# Reading a minibinder interface, one side chain at a time

The surface we are looking at has an exposed β-strand, a neighboring helical stretch that mixes charged and hydrophobic side chains, and a loop connecting the two. It belongs to our target, an antibiotic biosynthesis monooxygenase from Actinomycetes. Covering it is a 63-residue minibinder with a short strand and two helices.

Here is the target: MPYVHVAHTPGQSLADYRAVAAEAVGDDPPQGLLVSIAGDADGALHTVDVWDSQASADRFAAERLFPAFQKTGRGPGAEATYVVFETDQVSLDGGAR

And here is the starting binder: SRVEHITAAEHYKEEFARFEDLALAELAKEPGGRDPAAQQRAREAHDRNYREFLRRLLGIDPQ

Modelled complex:
């Protein structure tokens, strides 16, 4: 079941995102990542990541992302908020499939 | 009631519970990794790592 992870991180930017991604991802895309969107808006970083499963997302977070947060010293703070859910309604290009 | 937004603390608590399950499953693939004592040591190490991560990320106690 596809897993959607939406984050709103006040005080972070695309520059912070890119620094963490360079450490966590580099040239090695995570298994199971279907969509990754990141953008600055209103002084906050907004991200949407869609995974083929929650297990894929958890493996990346545990093994790569959270270690990258610690190594870079950049990561979401206490004011970050998240929305997470599973869905089979994942469409691209307006749902023409 | 609203449930659209989860705080960082709530979200990380849930994520780290699942990270613990992953770590224990990986340990169980190793010789002796299924032993209750080995499993318990891994849970305790994970709990220390979780508390340290929350301190650093949330800024409550950045030691």
């Amino acid at each position: 079941m596809p897993y959607v992870h939406v984050a709103h991180t006040p005080g972070q930017s695309l520059a912070d995102y890119r620094a963490v991604a360079a450490e966590a991802v580099g040239d090695d895309p995570p298994q199971g990542l279907l969509v990754s969107i990141a953008g600055d808006a209103d002084g906050a970083l907004h991200t949407v990541d869609v995974w083929d499963s929650q297990a894929s997302a958890d493996r990346f977070a545990a093994e790569r992302l959270f270690p990258a947060f610690q190594k870079t010293g950049r990561g979401p703070g206490a004011e970050a908020t998240y929305v997470v859910f599973e869905t089979d309604q994942v469409s691209l290009d307006g749902g023409a499939r | 009631s609203r449930v659209e937004h989860i705080t960082a603390a709530e979200h990380y608590k849930e994520e780290f519970a699942r990270f613990e399950d992953l770590a224990l499953a990986e340990l169980a693939k190793e010789p002796g990794g299924r032993d209750p004592a080995a499993q318990q040591r891994a849970r305790e190490a994970h709990d220390r790592n979780y508390r340290e991560f929350l301190r650093r990320l949330l800024g409550i106690d950045p030691q």

Every structure and binding outcome here is computed, and none comes from an experiment. We compare each variant with the reference, meaning the best design so far, and we begin with the starting binder in that role.

## 1. A8Y

We start early in the binder's first helix with A8Y, which is predicted to bind more weakly. Ala8 nestles against the target's Ala78 and Ala80 and makes a backbone hydrogen bond with Ala80. With tyrosine, the binder has no reliable modelled placement. A likely reading is that the backbones come too close to admit a ring. We keep alanine.

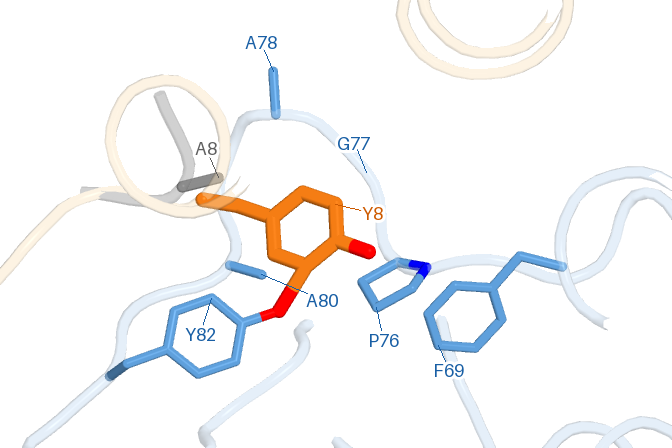
A8Y is shown with the old side chain in gray, the new one in orange, and target residues, including Ala78, Ala80 and Tyr82, in blue. Here and below, any dashes link polar atoms that lie close in one sampled model; a bond that most other predictions lack is treated as absent in the text.

## 2. E4M

On the binder's strand, E4M leaves predicted affinity about the same. Glu4 only grazes the target's Tyr82 and Val83, and methionine does no more. Extra hydrophobicity seems to offer little when the side chain hardly meets the target, so Glu4 stays.

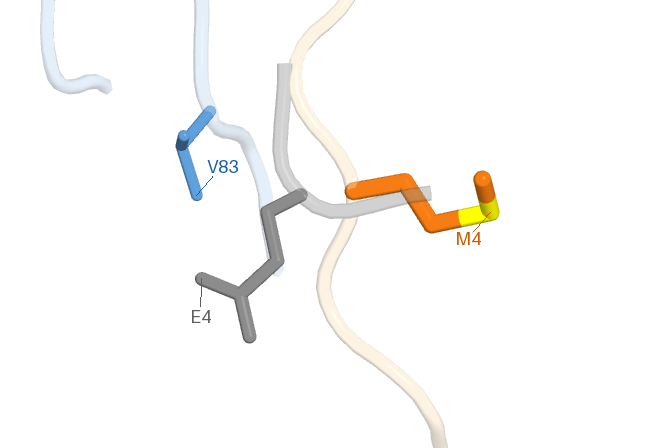
E4M is shown beside the target's Val83.

## 3. H5M

One residue along, H5M is expected to reduce affinity. The binder's His5 rests on the target's Val83, whereas the methionine variant gives no dependable arrangement of the complex. Perhaps a flat ring supports this stretch of strand better than a flexible chain, but we have no new contacts to check that against. Histidine remains.

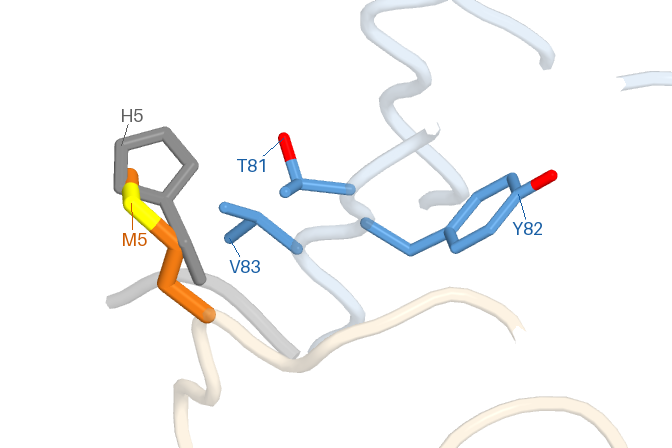
H5M appears with target residues Thr81, Tyr82 and Val83.

## 4. E26D

Now we shorten an acid in the first helix with E26D, and the variant is predicted to bind more tightly. Both Glu26 and Asp26 form a salt bridge with the target's Arg59. Aspartate also lies near the target's Glu63, a pairing of like charges that would normally be unfavorable. The shorter chain may hold the bridge with less loss of freedom, though the contacts alone do not explain the gain. E26D enters the reference.

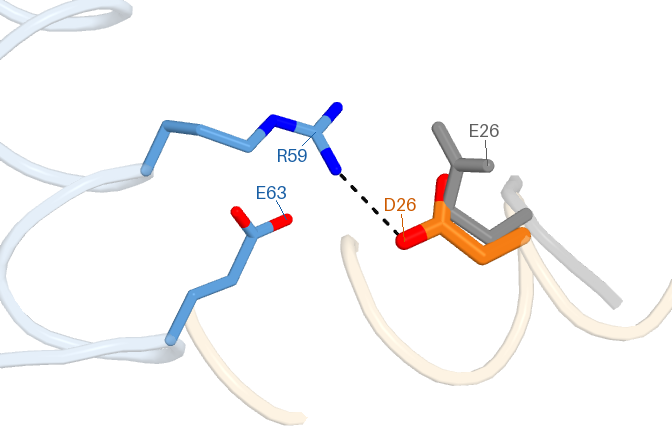
E26D is shown with the target's Arg59 and Glu63.

## 5. A8L

Back at position 8, A8L is predicted to bind far more weakly. In place of alanine's close fit against the target's Ala78 and Ala80, we again get no trustworthy docking geometry. An aromatic and an aliphatic replacement both fare poorly, which points to size as the problem. We stay with Ala8.

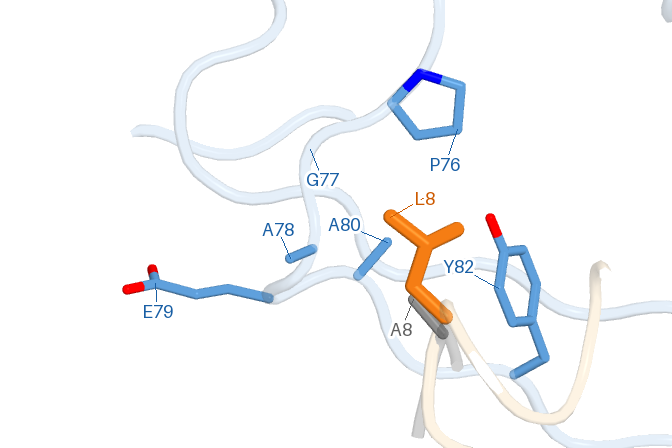
A8L is drawn with the target's Pro76 through Ala80 and Tyr82.

## 6. L57I

Moving to the binder's second helix, L57I makes essentially no difference to expected affinity. Leu57 touches the target's Phe69 and Gly73, and isoleucine keeps those while adding Gln70 and Gly75. Notice that touching more residues need not improve a design. The reference keeps leucine.

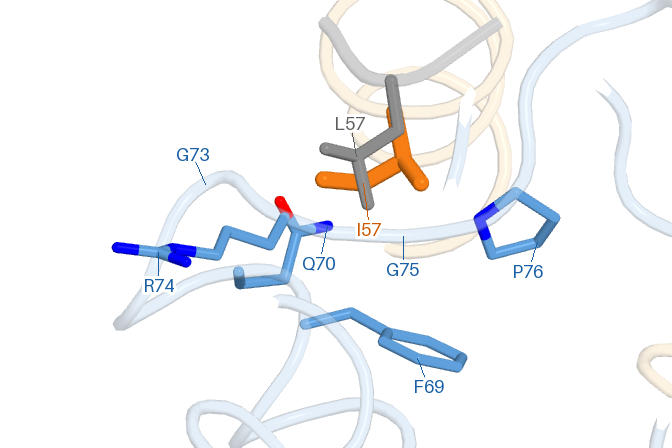
L57I is shown among the target's Phe69, Gln70 and Gly73 through Pro76.

## 7. F19I

In the middle of the first helix, F19I is expected to enhance affinity greatly. Phe19 lies against the target's Asp58, Ala61, Ala62 and Phe66, while isoleucine retains just Asp58 and Ala62.

The effects spread. The binder's Ile6 now leans on the target's Tyr82, and binder Asp26 is no longer close to target Glu63. Binder Glu15 leaves target Phe66, and binder Leu57 leaves target Gly73. We can infer that a more compact side chain lets the whole binder settle differently against the target's helix. We carry F19I forward with E26D.

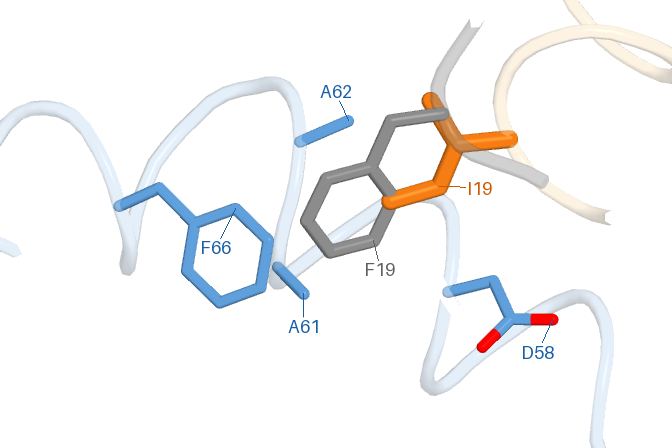
F19I appears with target residues Asp58, Ala61, Ala62 and Phe66.

## 8. E15M

A helical turn earlier, E15M gives a variant predicted to bind more weakly. Glu15 sits near the target's Asp58, another negative charge, and methionine removes that pairing while making contact with the target's Phe66. Both changes sound helpful, so the contacts do not account for this result. Glu15 stays.

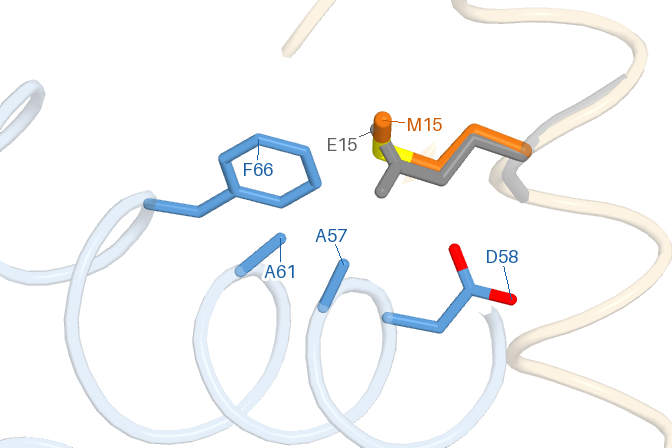
E15M is shown with the target's Ala57, Asp58, Ala61 and Phe66.

## 9. H11Q

With H11Q, also in the first helix, we expect a large reduction in affinity. The binder's His11 hydrogen-bonds to the target's His5 and lies against its Tyr82. The glutamine variant cannot be placed on the target with any certainty. Glutamine can also form hydrogen bonds, so the shape and rigidity of the ring probably matter. We retain His11.

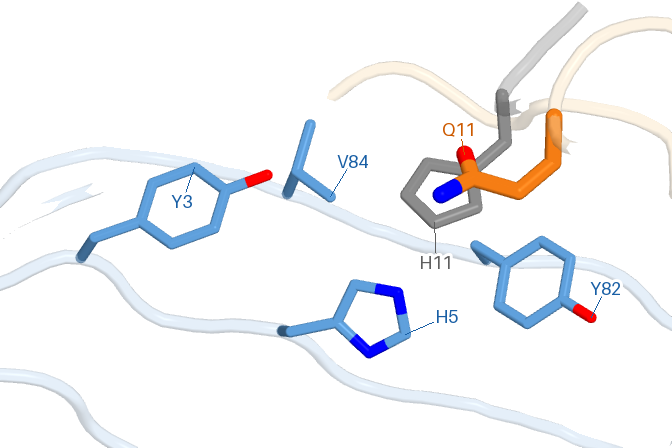
H11Q is drawn beside the target's Tyr3, His5, Tyr82 and Val84.

## 10. R18Q

Next comes R18Q on the same helix, which is predicted to bind much more weakly. Arg18 extends along the target's Gln54 and Asp58 and forms a salt bridge with Asp58. Glutamine, shorter and neutral, scarcely reaches either. Losing charge pairing and close contact together plausibly explains the size of the drop, and arginine stays.

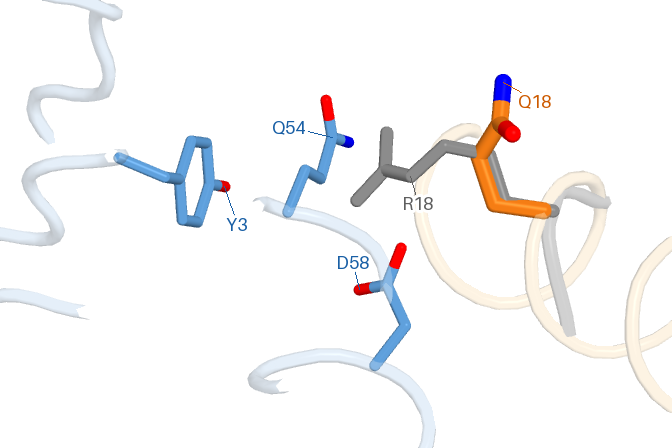
R18Q is shown with the target's Tyr3, Gln54 and Asp58.

## 11. L57F

We return to the second helix for L57F, which is expected to enhance affinity. In the current reference, Leu57 contacts only the target's Phe69. Phenylalanine spreads across Phe69, Gln70, Gly73, Gly75 and Pro76. Nearby, the binder's Phe53 gains contact with target Phe69 and Pro76, and binder Arg56 hydrogen-bonds to the backbone of target Gln70.

Remember that isoleucine also broadens contact here, without benefit. The difference may be that a flat ring can cover the glycine-rich loop and reach the proline, a common partner for aromatic side chains. L57F joins the reference.

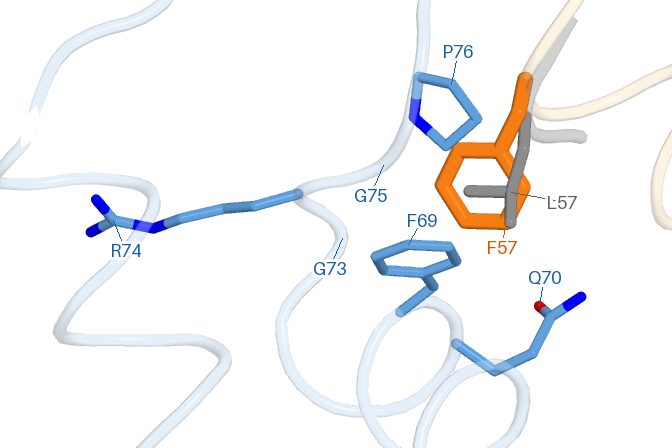
L57F appears with the target's Phe69, Gln70 and Gly73 through Pro76.

## 12. Y12V

In the first helix, Y12V is expected to reduce affinity sharply. Tyr12 fits among the target's Phe66, Pro76 and Tyr82 and hydrogen-bonds to Tyr82, so it links helix, loop and strand. Valine keeps no lasting contact, presumably because it is too short.

Other contacts shift as well. For example, binder Ile19 trades target Asp58 for Ala61, and binder Glu15 meets target Phe66, but the rearrangement evidently does not replace the tyrosine. We keep Tyr12.

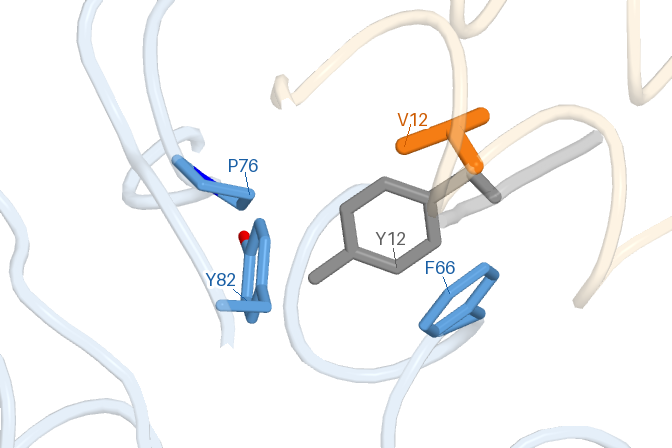
Y12V is shown with target residues Phe66, Pro76 and Tyr82.

## 13. I6L

On the binder's strand, the mutation I6L yields a variant predicted to bind more tightly. Either residue makes the same backbone hydrogen bond with the target's Tyr82. The changes lie nearer the binder's N-terminus, where Val3 now rests on target Phe85 and Glu4 forms a backbone hydrogen bond with target Val84. Moving the side chain's branch away from the backbone may let the strands pair over a longer stretch. We adopt I6L.

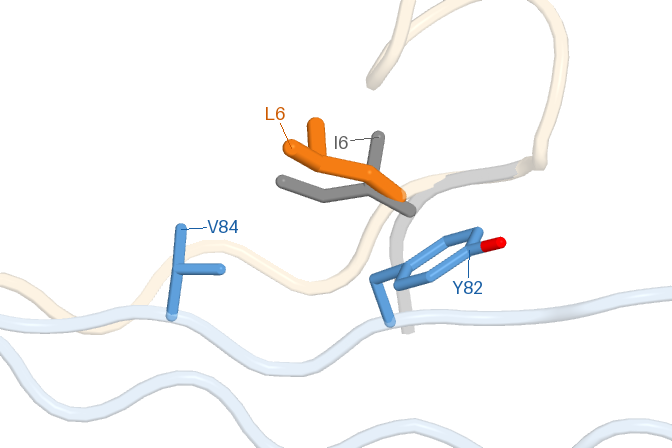
I6L is drawn next to the target's Tyr82 and Val84.

## 14. E4R

Reversing a charge on that strand with E4R leaves predicted binding roughly unchanged. Arginine loses glutamate's packing against the target's Val84 but preserves the backbone hydrogen bond to it. Together with E4M, this suggests that side-chain identity matters little here. The reference keeps Glu4.

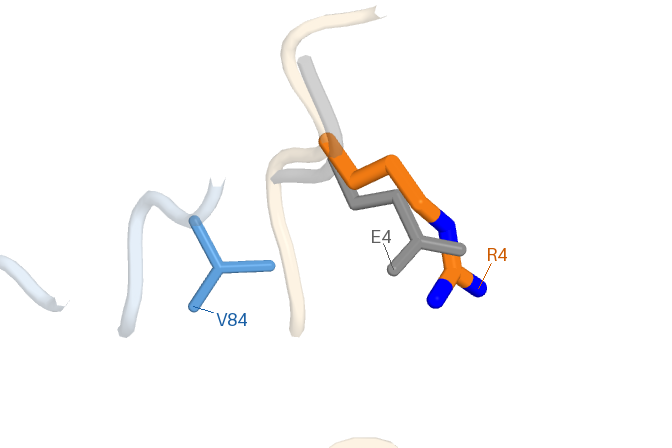
E4R is shown beside the target's Val84.

## 15. H11R

At position 11 we now see H11R, which is predicted to bind more weakly. Like histidine, arginine hydrogen-bonds to the target's His5 and contacts its Tyr82. Binder Glu15 and Leu22 even gain contacts, with target Phe66 and Asp58 respectively. The contacts therefore leave the loss unexplained, although a preference for a compact, rigid ring would fit both arginine and glutamine. His11 remains.

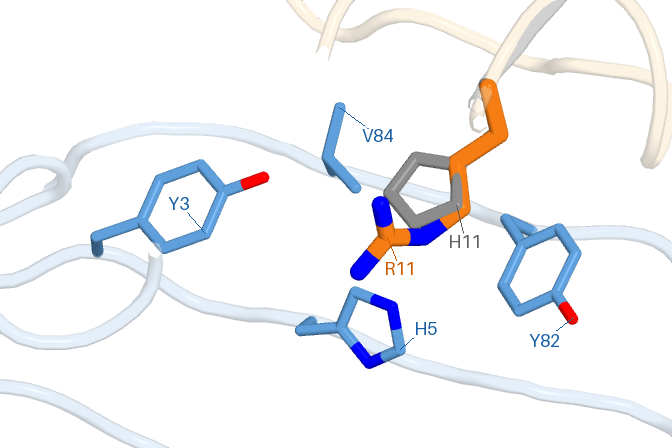
H11R appears with the target's Tyr3, His5, Tyr82 and Val84.

## 16. I19Y

Further along the first helix, I19Y is expected to reduce affinity. In this reference, Ile19 sits against the target's Asp58, Ala62 and Phe66. Tyrosine instead meets Arg59, Ala62 and Glu63, with a hydrogen bond to Glu63. Meanwhile, binder Leu22 picks up target Ala55, and binder Phe57 loses target Pro76. As with phenylalanine, a bulky ring here seems to seat the binder less favorably, despite the new hydrogen bond. We keep isoleucine.

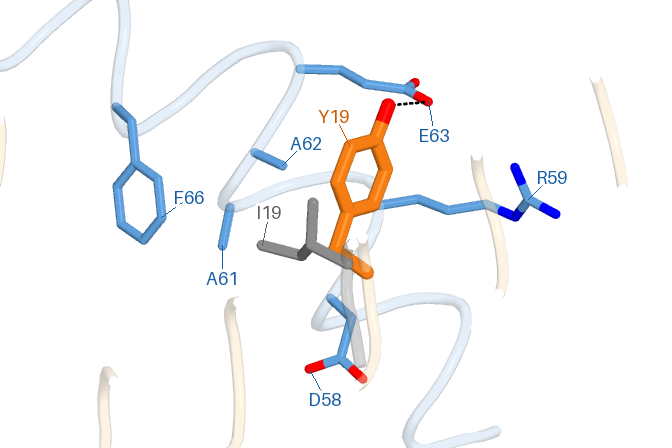
I19Y is shown among target residues including Asp58, Arg59, Ala62, Glu63 and Phe66.

## What this target wants from a binder

The best design of the series is I6L+F19I+E26D+L57F. It is predicted to bind far more tightly than the starting binder, and its interface is modelled with confidence.

Here is its sequence: SRVEHLTAAEHYKEEFARIEDLALADLAKEPGGRDPAAQQRAREAHDRNYREFLRRFLGIDPQ

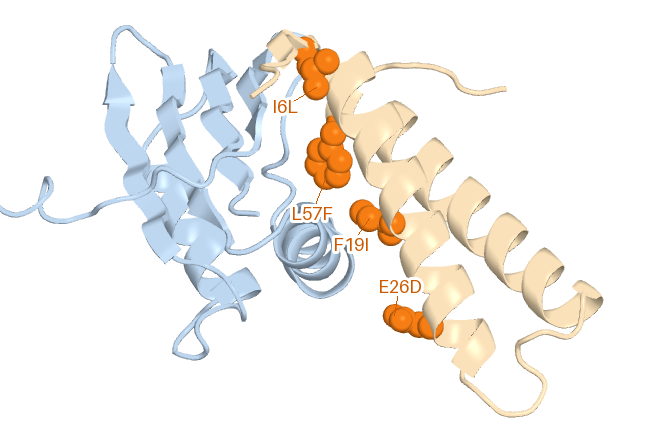
The whole complex is shown with the target in pale blue, the binder in pale orange, and the side chains of I6L+F19I+E26D+L57F as orange spheres.

So what do the predictions favor? Along the target's strand, they favor backbone pairing with Tyr82 and Val84, helped by leucine at binder position 6. Position 4 tolerates the replacements tried, position 5 prefers histidine to methionine, and position 8 does best with a small alanine against the target's Ala78 and Ala80.

At the center, they favor the binder's His11 and Tyr12, rings that combine packing with hydrogen bonding around the target's Tyr82. Along the target's helix, they favor complementary charges, with binder Arg18 facing Asp58 and binder Asp26 facing Arg59, and a compact hydrophobic isoleucine at position 19. Over the target's Phe69 and Pro76, they favor aromatic cover from the binder's Phe57, alongside its Phe53.

The same predictions argue against bulk at binder position 8, aromatic rings at 19, methionine at 15, and giving up the rings at 11 and 12 or the charge at 18. They favor side chains that suit the fit of the whole binder, even when another choice touches more of the target.